Side-chain changes in a minibinder against a STAS-like domain protein

The starting design was an 80-residue minibinder set against a STAS-like domain-containing protein from Comamonadaceae. All structures and binding effects described here were computed and would need experiments to confirm them.

Target sequence: MTTSTFEFHMGKLETKMATRPNGQAFLEDVLVALSLYEEVVIDFADRAPTPSFADQCLGSLAAQLGLTAFKQRVKLKNVSPSARPLVKHVILSRAAIVSPDTAYS

Starting binder: SNSDYIDFDDVILIFFKVPASDKEAIKRLEDKDIMLEMAKEVLKSLGIDNVEVEVELSLQYDEEEDLYYIVADIFYRILN

Backbone model:
Amino acid sequence: MTTSTFEFHMGKLETKMATRPNGQAFLEDVLVALSLYEEVVIDFADRAPTPSFADQCLGSLAAQLGLTAFKQRVKLKNVSPSARPLVKHVILSRAAIVSPDTAYS
Amino acid sequence: SNSDYIDFDDVILIFFKVPASDKEAIKRLEDKDIMLEMAKEVLKSLGIDNVEVEVELSLQYDEEEDLYYIVADIFYRILN
Repeated sequence: MTTSTFEFHMGKLETKMATRPNGQAFLEDVLVALSLYEEVVIDFADRAPTPSFADQCLGSLAAQLGLTAFKQRVKLKNVSPSARPLVKHVILSRAAIVSPDTAYS
Repeated sequence: SNSDYIDFDDVILIFFKVPASDKEAIKRLEDKDIMLEMAKEVLKSLGIDNVEVEVELSLQYDEEEDLYYIVADIFYRILN
């Protein structure tokens, strides 16, 4: 049994990592790659996604895989330092143990 | 330059997201003793003990709404 890896290079994108439609399209590409490879690496090239892009692709991916499988199969590298808190939040919040049902309390 | 991977050692128990303009809600989220006590009670009800709990607040911009939010993430880690 062989471990296989596919790498996305986000620095090659001509458009910014922005908008939910673009995030959805990227999610679909990652899901195809996960159907063919055991591991996917996403290299952010020291750039920052917008919150809507990150939520739609990374947050949705974490929700679909669950955190255990996400950590095993998806590696995120070279995320801009300023965007690391956002990226961690969108992923980890989707795997939160208790669903938030309050916006104000 | 360096390859720099994000590591996910902690797990979010629950999070809250309130508009940065809602000062009363922010005051509640900033009360660390109350937030930690609530988190430990939730964990106990789930049968999870022997944990370290941490609360982090951050300011997050939502570009779709053009609004700022305070997000309170409650993390836990099981101790050995």

The binder's N-terminal loop ran beside a target strand, with backbone hydrogen bonds from binder Asp4 and Ile6 to target Asn78 and Leu76. Binder strands lay across the target helix carrying His89 and Leu92, and Glu64, in another binder loop, formed a salt bridge with target Arg20. This design was the first baseline.

Under Phe8Leu, the predicted interface became stronger. In the N-terminal loop, leucine met target Phe70, Lys71, Ile91 and Leu92 just as phenylalanine had, and binder Phe15 gained contact with target Ala96. The smaller side chain may have fitted this largely nonpolar patch more easily. This variant became the baseline.

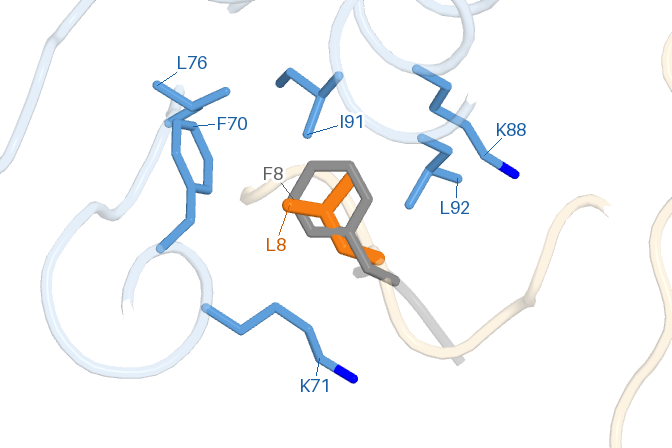
Phe8Leu, with the old side chain in gray, the new in orange, and target residues including Phe70, Lys71, Ile91 and Leu92 in blue. In every panel, a dashed line is a polar contact in that particular model; the discussion ignores those that don't recur across predictions.

With Tyr61Arg introduced, the computed affinity fell. Both residues, on the binder's second strand, only grazed target Pro51, and binder Asp9 gained a salt bridge to target Lys71, so the contacts did not explain the loss. Tyrosine stayed.

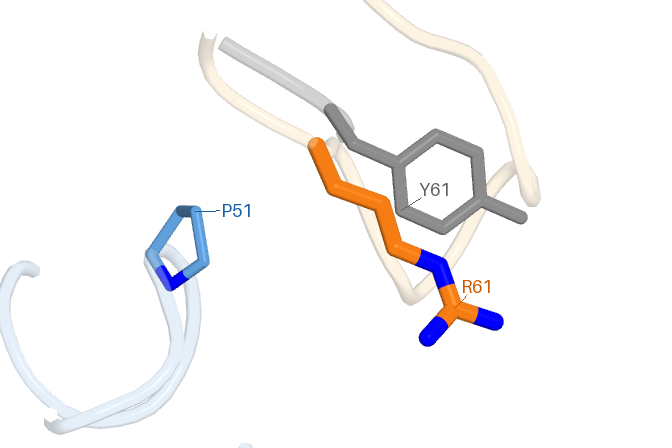
Tyr61Arg beside target Pro51.

Due to Glu64Leu, the modelled interaction was undermined. The loop glutamate had rested against target Arg20 and paired with its charge, whereas leucine found no lasting partner. Losing that pairing was a likely cause, although contacts around binder Ile6, Val11 and Ile12 also changed. The change was dropped.

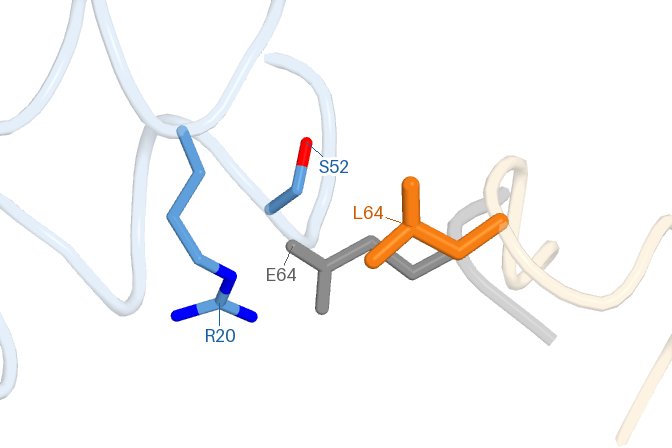
Glu64Leu with target Arg20 and Ser52.

The Arg28Ile variant was predicted to be a far weaker hit than the baseline and was discarded. Neither residue, in the binder's first helix, kept contact with the target. Among several shifts elsewhere, binder Val11 left target Ile97 and binder Ile12 left target Ala96. The effect was presumably indirect, and its size went unexplained.

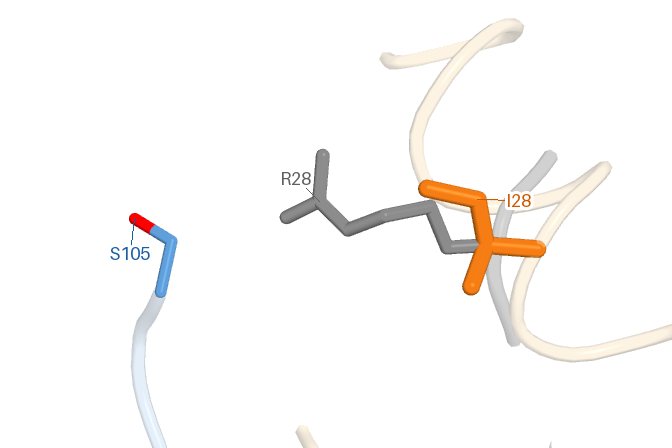
Arg28Ile with target Ser105.

Under Ile12Val, the computed interface became weaker. On the binder's first strand, valine kept the backbone hydrogen bond to target Ile97 and the contacts with target Leu92 and Ala96, but no longer reached target Ser93. The missing carbon probably loosened the fit, and isoleucine was retained.

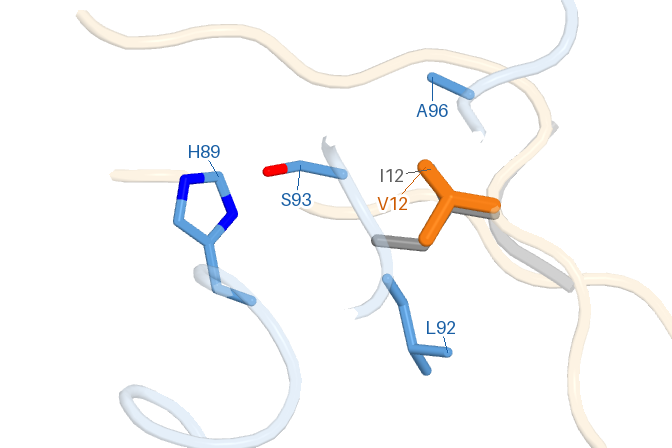
Ile12Val near target His89, Leu92, Ser93 and Ala96.

With Gln60Leu introduced, the predicted affinity rose sharply. Glutamine, on the second strand, had only brushed target Leu86 and His89, while leucine settled against target Pro51, Ala83 and Leu86. Covering these nonpolar residues with a hydrocarbon side chain plausibly drove the gain. The whole binder also shifted: its Asp9 paired with target Lys71, its Asp10 lost a salt bridge to target Lys88, and its Val11 traded target Ile97 for Lys88. This variant became the baseline.

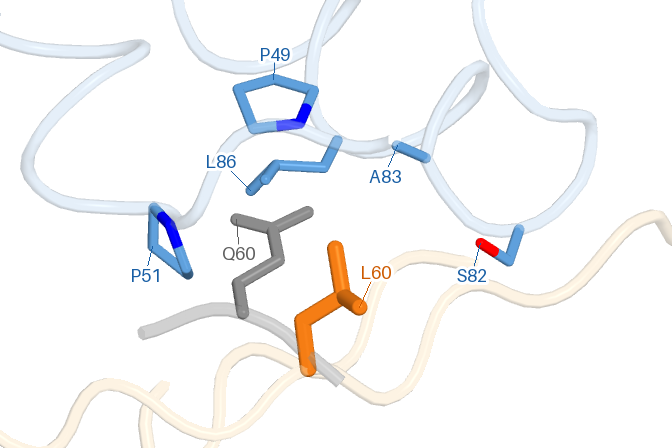
Gln60Leu near target Pro51, Ala83 and Leu86, with the old binder laid onto the new pose.

Leu13Gly undermined the predicted interaction. The first-strand leucine had leaned on target Lys88 and His89, and glycine, lacking a side chain, held neither. Glycine's flexibility may also have unsettled the strand. Leucine stayed.

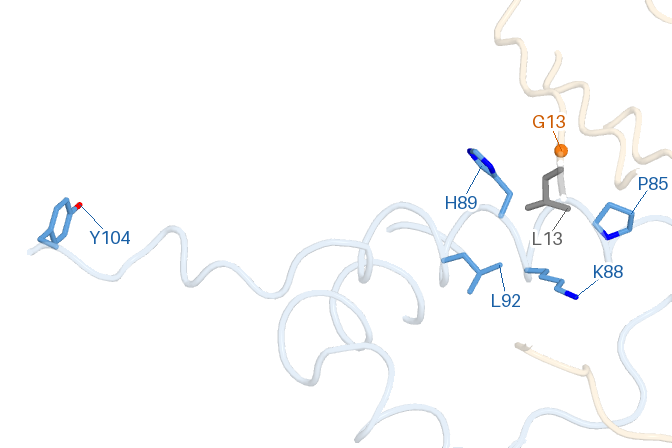
Leu13Gly with target Pro85, Lys88, His89 and Leu92.

The binder with Asp4Trp was a weaker computed hit than the baseline and was set aside. Aspartate's backbone had been hydrogen-bonded to that of target Asn78, whereas tryptophan lay against target Lys77. The ring's contact apparently did not make up for the loop's lost backbone pairing.

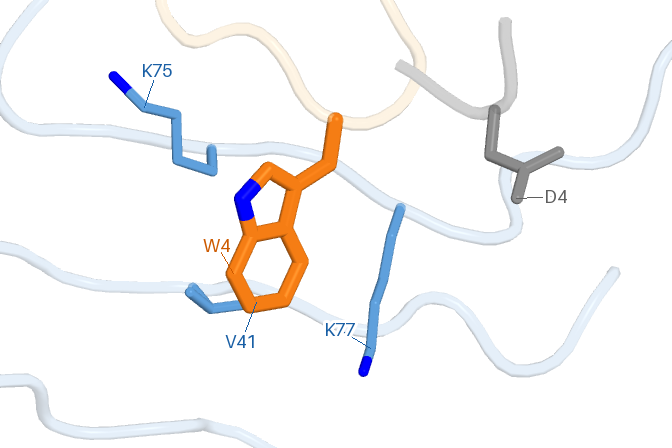
Asp4Trp near target Val41, Lys75 and Lys77, with the old binder laid onto the new pose.

Under Ile6Val, the modelled interface became neither stronger nor weaker. Valine preserved the loop's backbone bond to target Leu76 and its contacts with target Leu76, Val79 and Lys88. It fell short of target Arg84, which gained a salt bridge from binder Glu56. The shorter branch seemed sufficient, but without a gain the baseline stood.

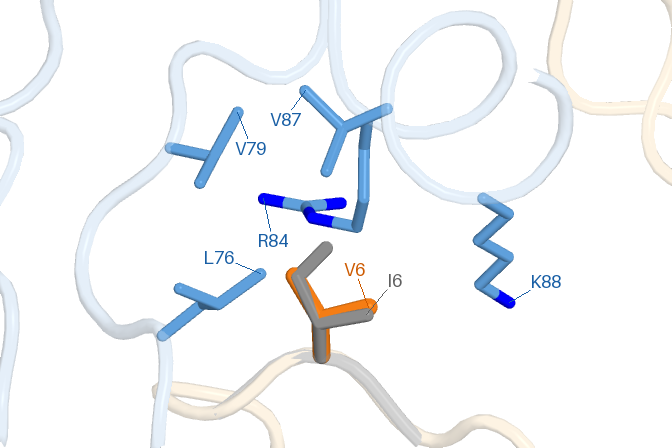
Ile6Val among target Leu76, Val79, Arg84, Val87 and Lys88.

With Leu57Ile introduced, the expected affinity held steady. Leucine, on the second strand, had skimmed target Pro85, and isoleucine lightly met both Ser82 and Pro85. Exchanging similar side chains at so marginal a contact probably altered little. The change was not kept.

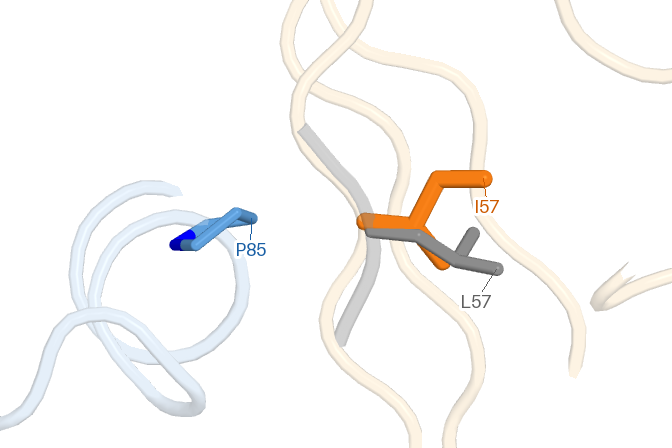
Leu57Ile beside target Pro85.

Val11Ser left the computed interaction undisturbed. The loop valine had sat against target Lys88 and Leu92, which the small polar serine scarcely reached. A new hydrogen bond from the backbone of binder Asp7 to target Lys88 may have compensated. Valine remained in the baseline.

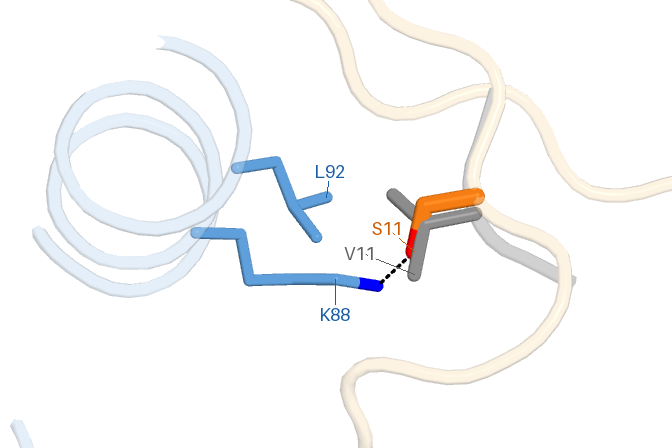
Val11Ser with target Lys88 and Leu92.

The Asp4Asn variant was predicted to be a hit comparable to the baseline and was not adopted. Asparagine kept the loop's backbone hydrogen bond to target Asn78. Together with the tryptophan result, this suggested that the charge at position 4 mattered less than how the side chain let the loop lie.

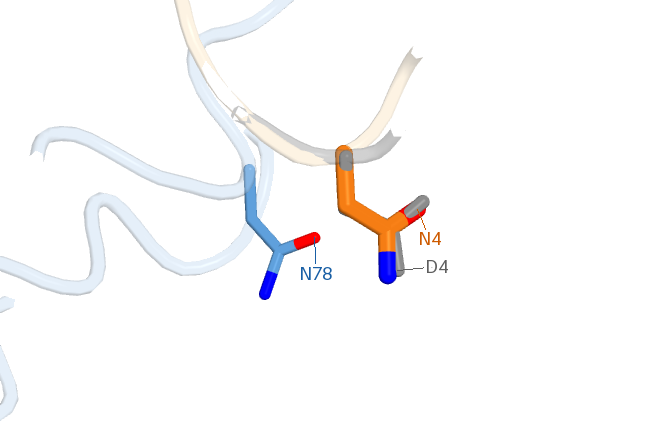
Asp4Asn beside target Asn78.

Under Tyr5His, the predicted interface stayed about as strong. The loop tyrosine had rested on target Lys75 and Lys77, while histidine only grazed target Leu76. The backbone bonds from binder Asp4 and Ile6 disappeared too, and the contacts did not show why this cost so little. Tyrosine was retained.

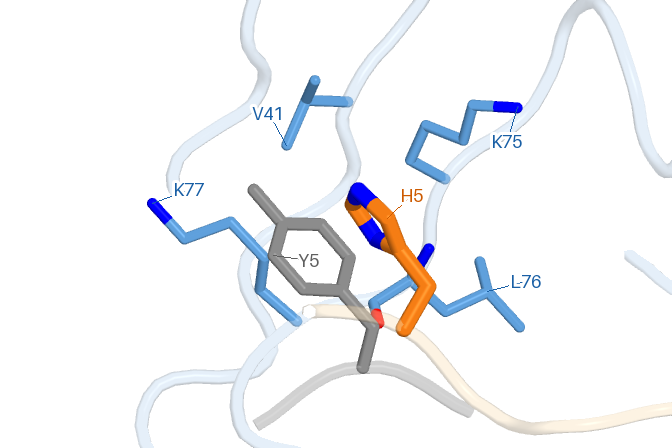
Tyr5His near target Val41, Lys75, Leu76 and Lys77.

With Tyr69Glu introduced, the modelled affinity held level. On the third strand, both residues contacted target Pro51 and Leu86, so glutamate's methylene groups may have stood in for the ring. Binder Ser58 and Asp62 lost hydrogen bonds to the target backbone at Ser82 and Ser52 with no evident penalty. The baseline was unchanged.

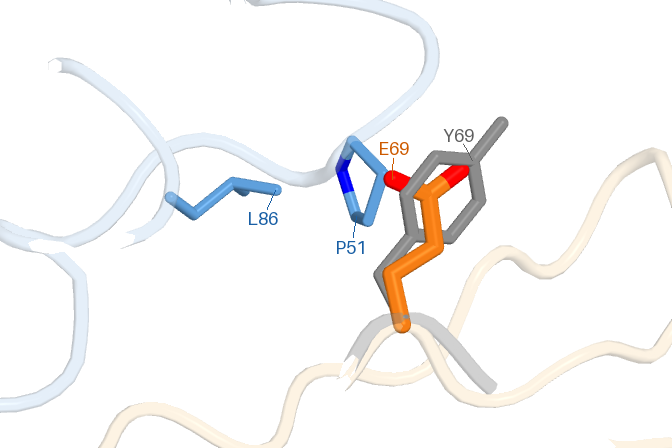
Tyr69Glu with target Pro51 and Leu86.

Due to Ser58Met, the predicted interaction was severely undermined. The second-strand serine had hydrogen-bonded to the target backbone at Ser82 and Leu86 while touching Pro85. Methionine lay against target Ser82 and Pro85 without those bonds, and binder Glu56, Leu60 and Val71 lost target Pro85, Ala83 and His89, respectively. Besides lacking the hydroxyl, the longer side chain probably wedged the surfaces apart. Serine stayed.

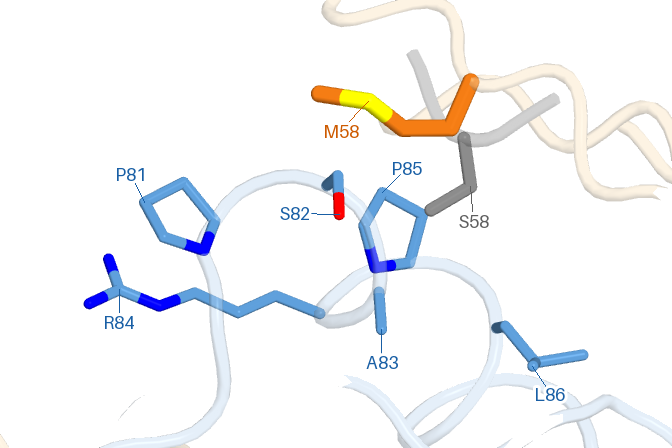
Ser58Met against the target stretch from Pro81 to Leu86.

The binder with Val71Phe was a weaker modelled hit than the baseline. On the third strand, phenylalanine met target Pro85, Leu86 and His89 as valine had, but binder Ile6 and Leu13 lost target Lys88 as nearby contacts rearranged. The ring's bulk may have displaced its neighbours. The change was dropped.

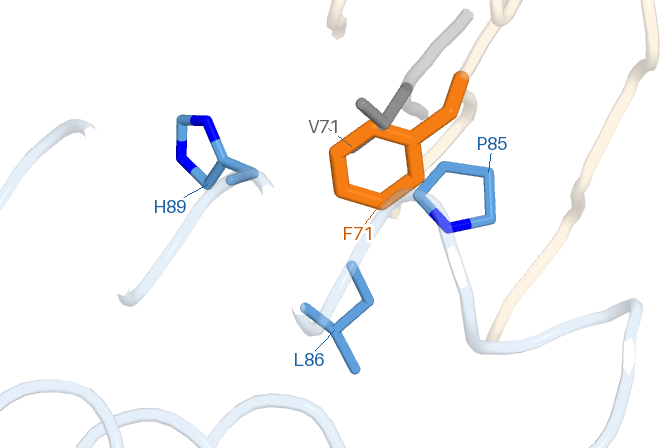
Val71Phe with target Pro85, Leu86 and His89.

Under Leu13Phe, the computed interface became much weaker. The first-strand side chain kept target His89 but exchanged Lys88 for Leu92, a small shift for so large a loss. Since glycine had also given up target Lys88, a medium-sized aliphatic residue seemed the better fit. Leucine was kept.

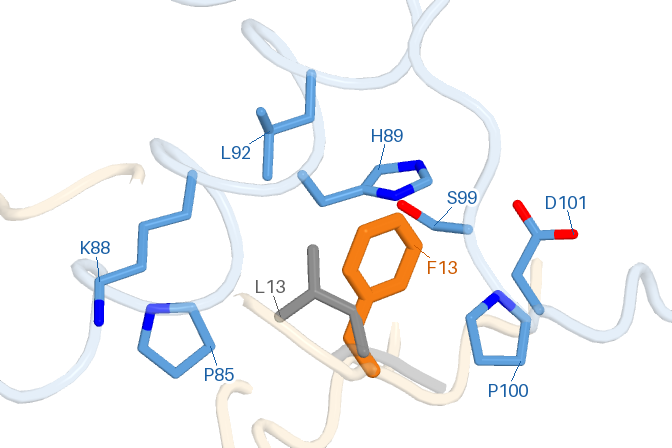
Leu13Phe near target Pro85, Lys88, His89 and Leu92.

With Leu8Val introduced, the predicted affinity held steady. Valine still met target Lys71, Lys88, Ile91 and Leu92 but no longer reached Phe70, and binder Ile6 lost target Lys88. The remaining contacts apparently sufficed for this loop. The change was not carried forward.

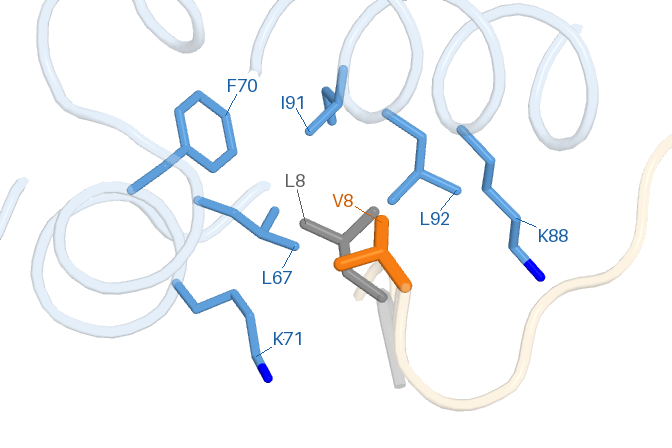
Leu8Val among target Phe70, Lys71, Lys88, Ile91 and Leu92.

The best design carried Phe8Leu and Gln60Leu. It was predicted to bind far better than the start, with a confidently modelled interface.

Final binder: SNSDYIDLDDVILIFFKVPASDKEAIKRLEDKDIMLEMAKEVLKSLGIDNVEVEVELSLLYDEEEDLYYIVADIFYRILN

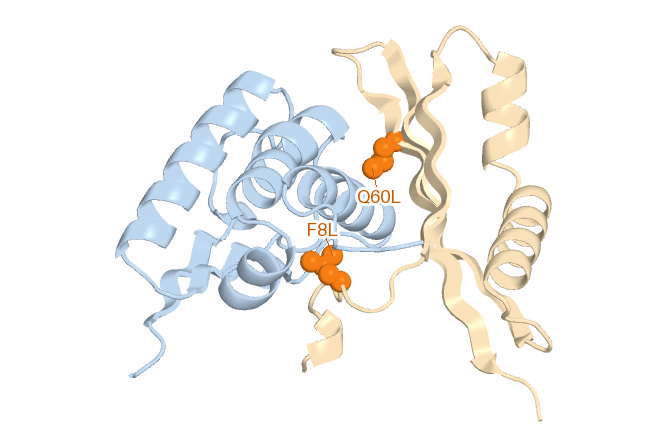
The final complex, with the target in pale blue, the binder in pale orange, and the Phe8Leu and Gln60Leu side chains as orange spheres.

For this target, the predictions favored moderately sized aliphatic side chains on the binder: Leu60 against target Pro51, Ala83 and Leu86, leucine or valine at binder position 8 against target Ile91 and Leu92, and binder Leu13 and Val71 along the target helix from Pro85 to His89. They also favored a small hydrogen-bonding serine at binder position 58, close to the target backbone, and aspartate or asparagine over tryptophan at position 4. Before the pose shifted, they preferred glutamate at binder position 64, near target Arg20, and isoleucine at 12.

Binder positions 5, 6, 11, 57 and 69 tolerated the changes tried. The predictions argued against extra bulk at 13, 58 and 71, glycine at 13, and both Arg28Ile and Tyr61Arg, even though those last residues made little or no contact with the target.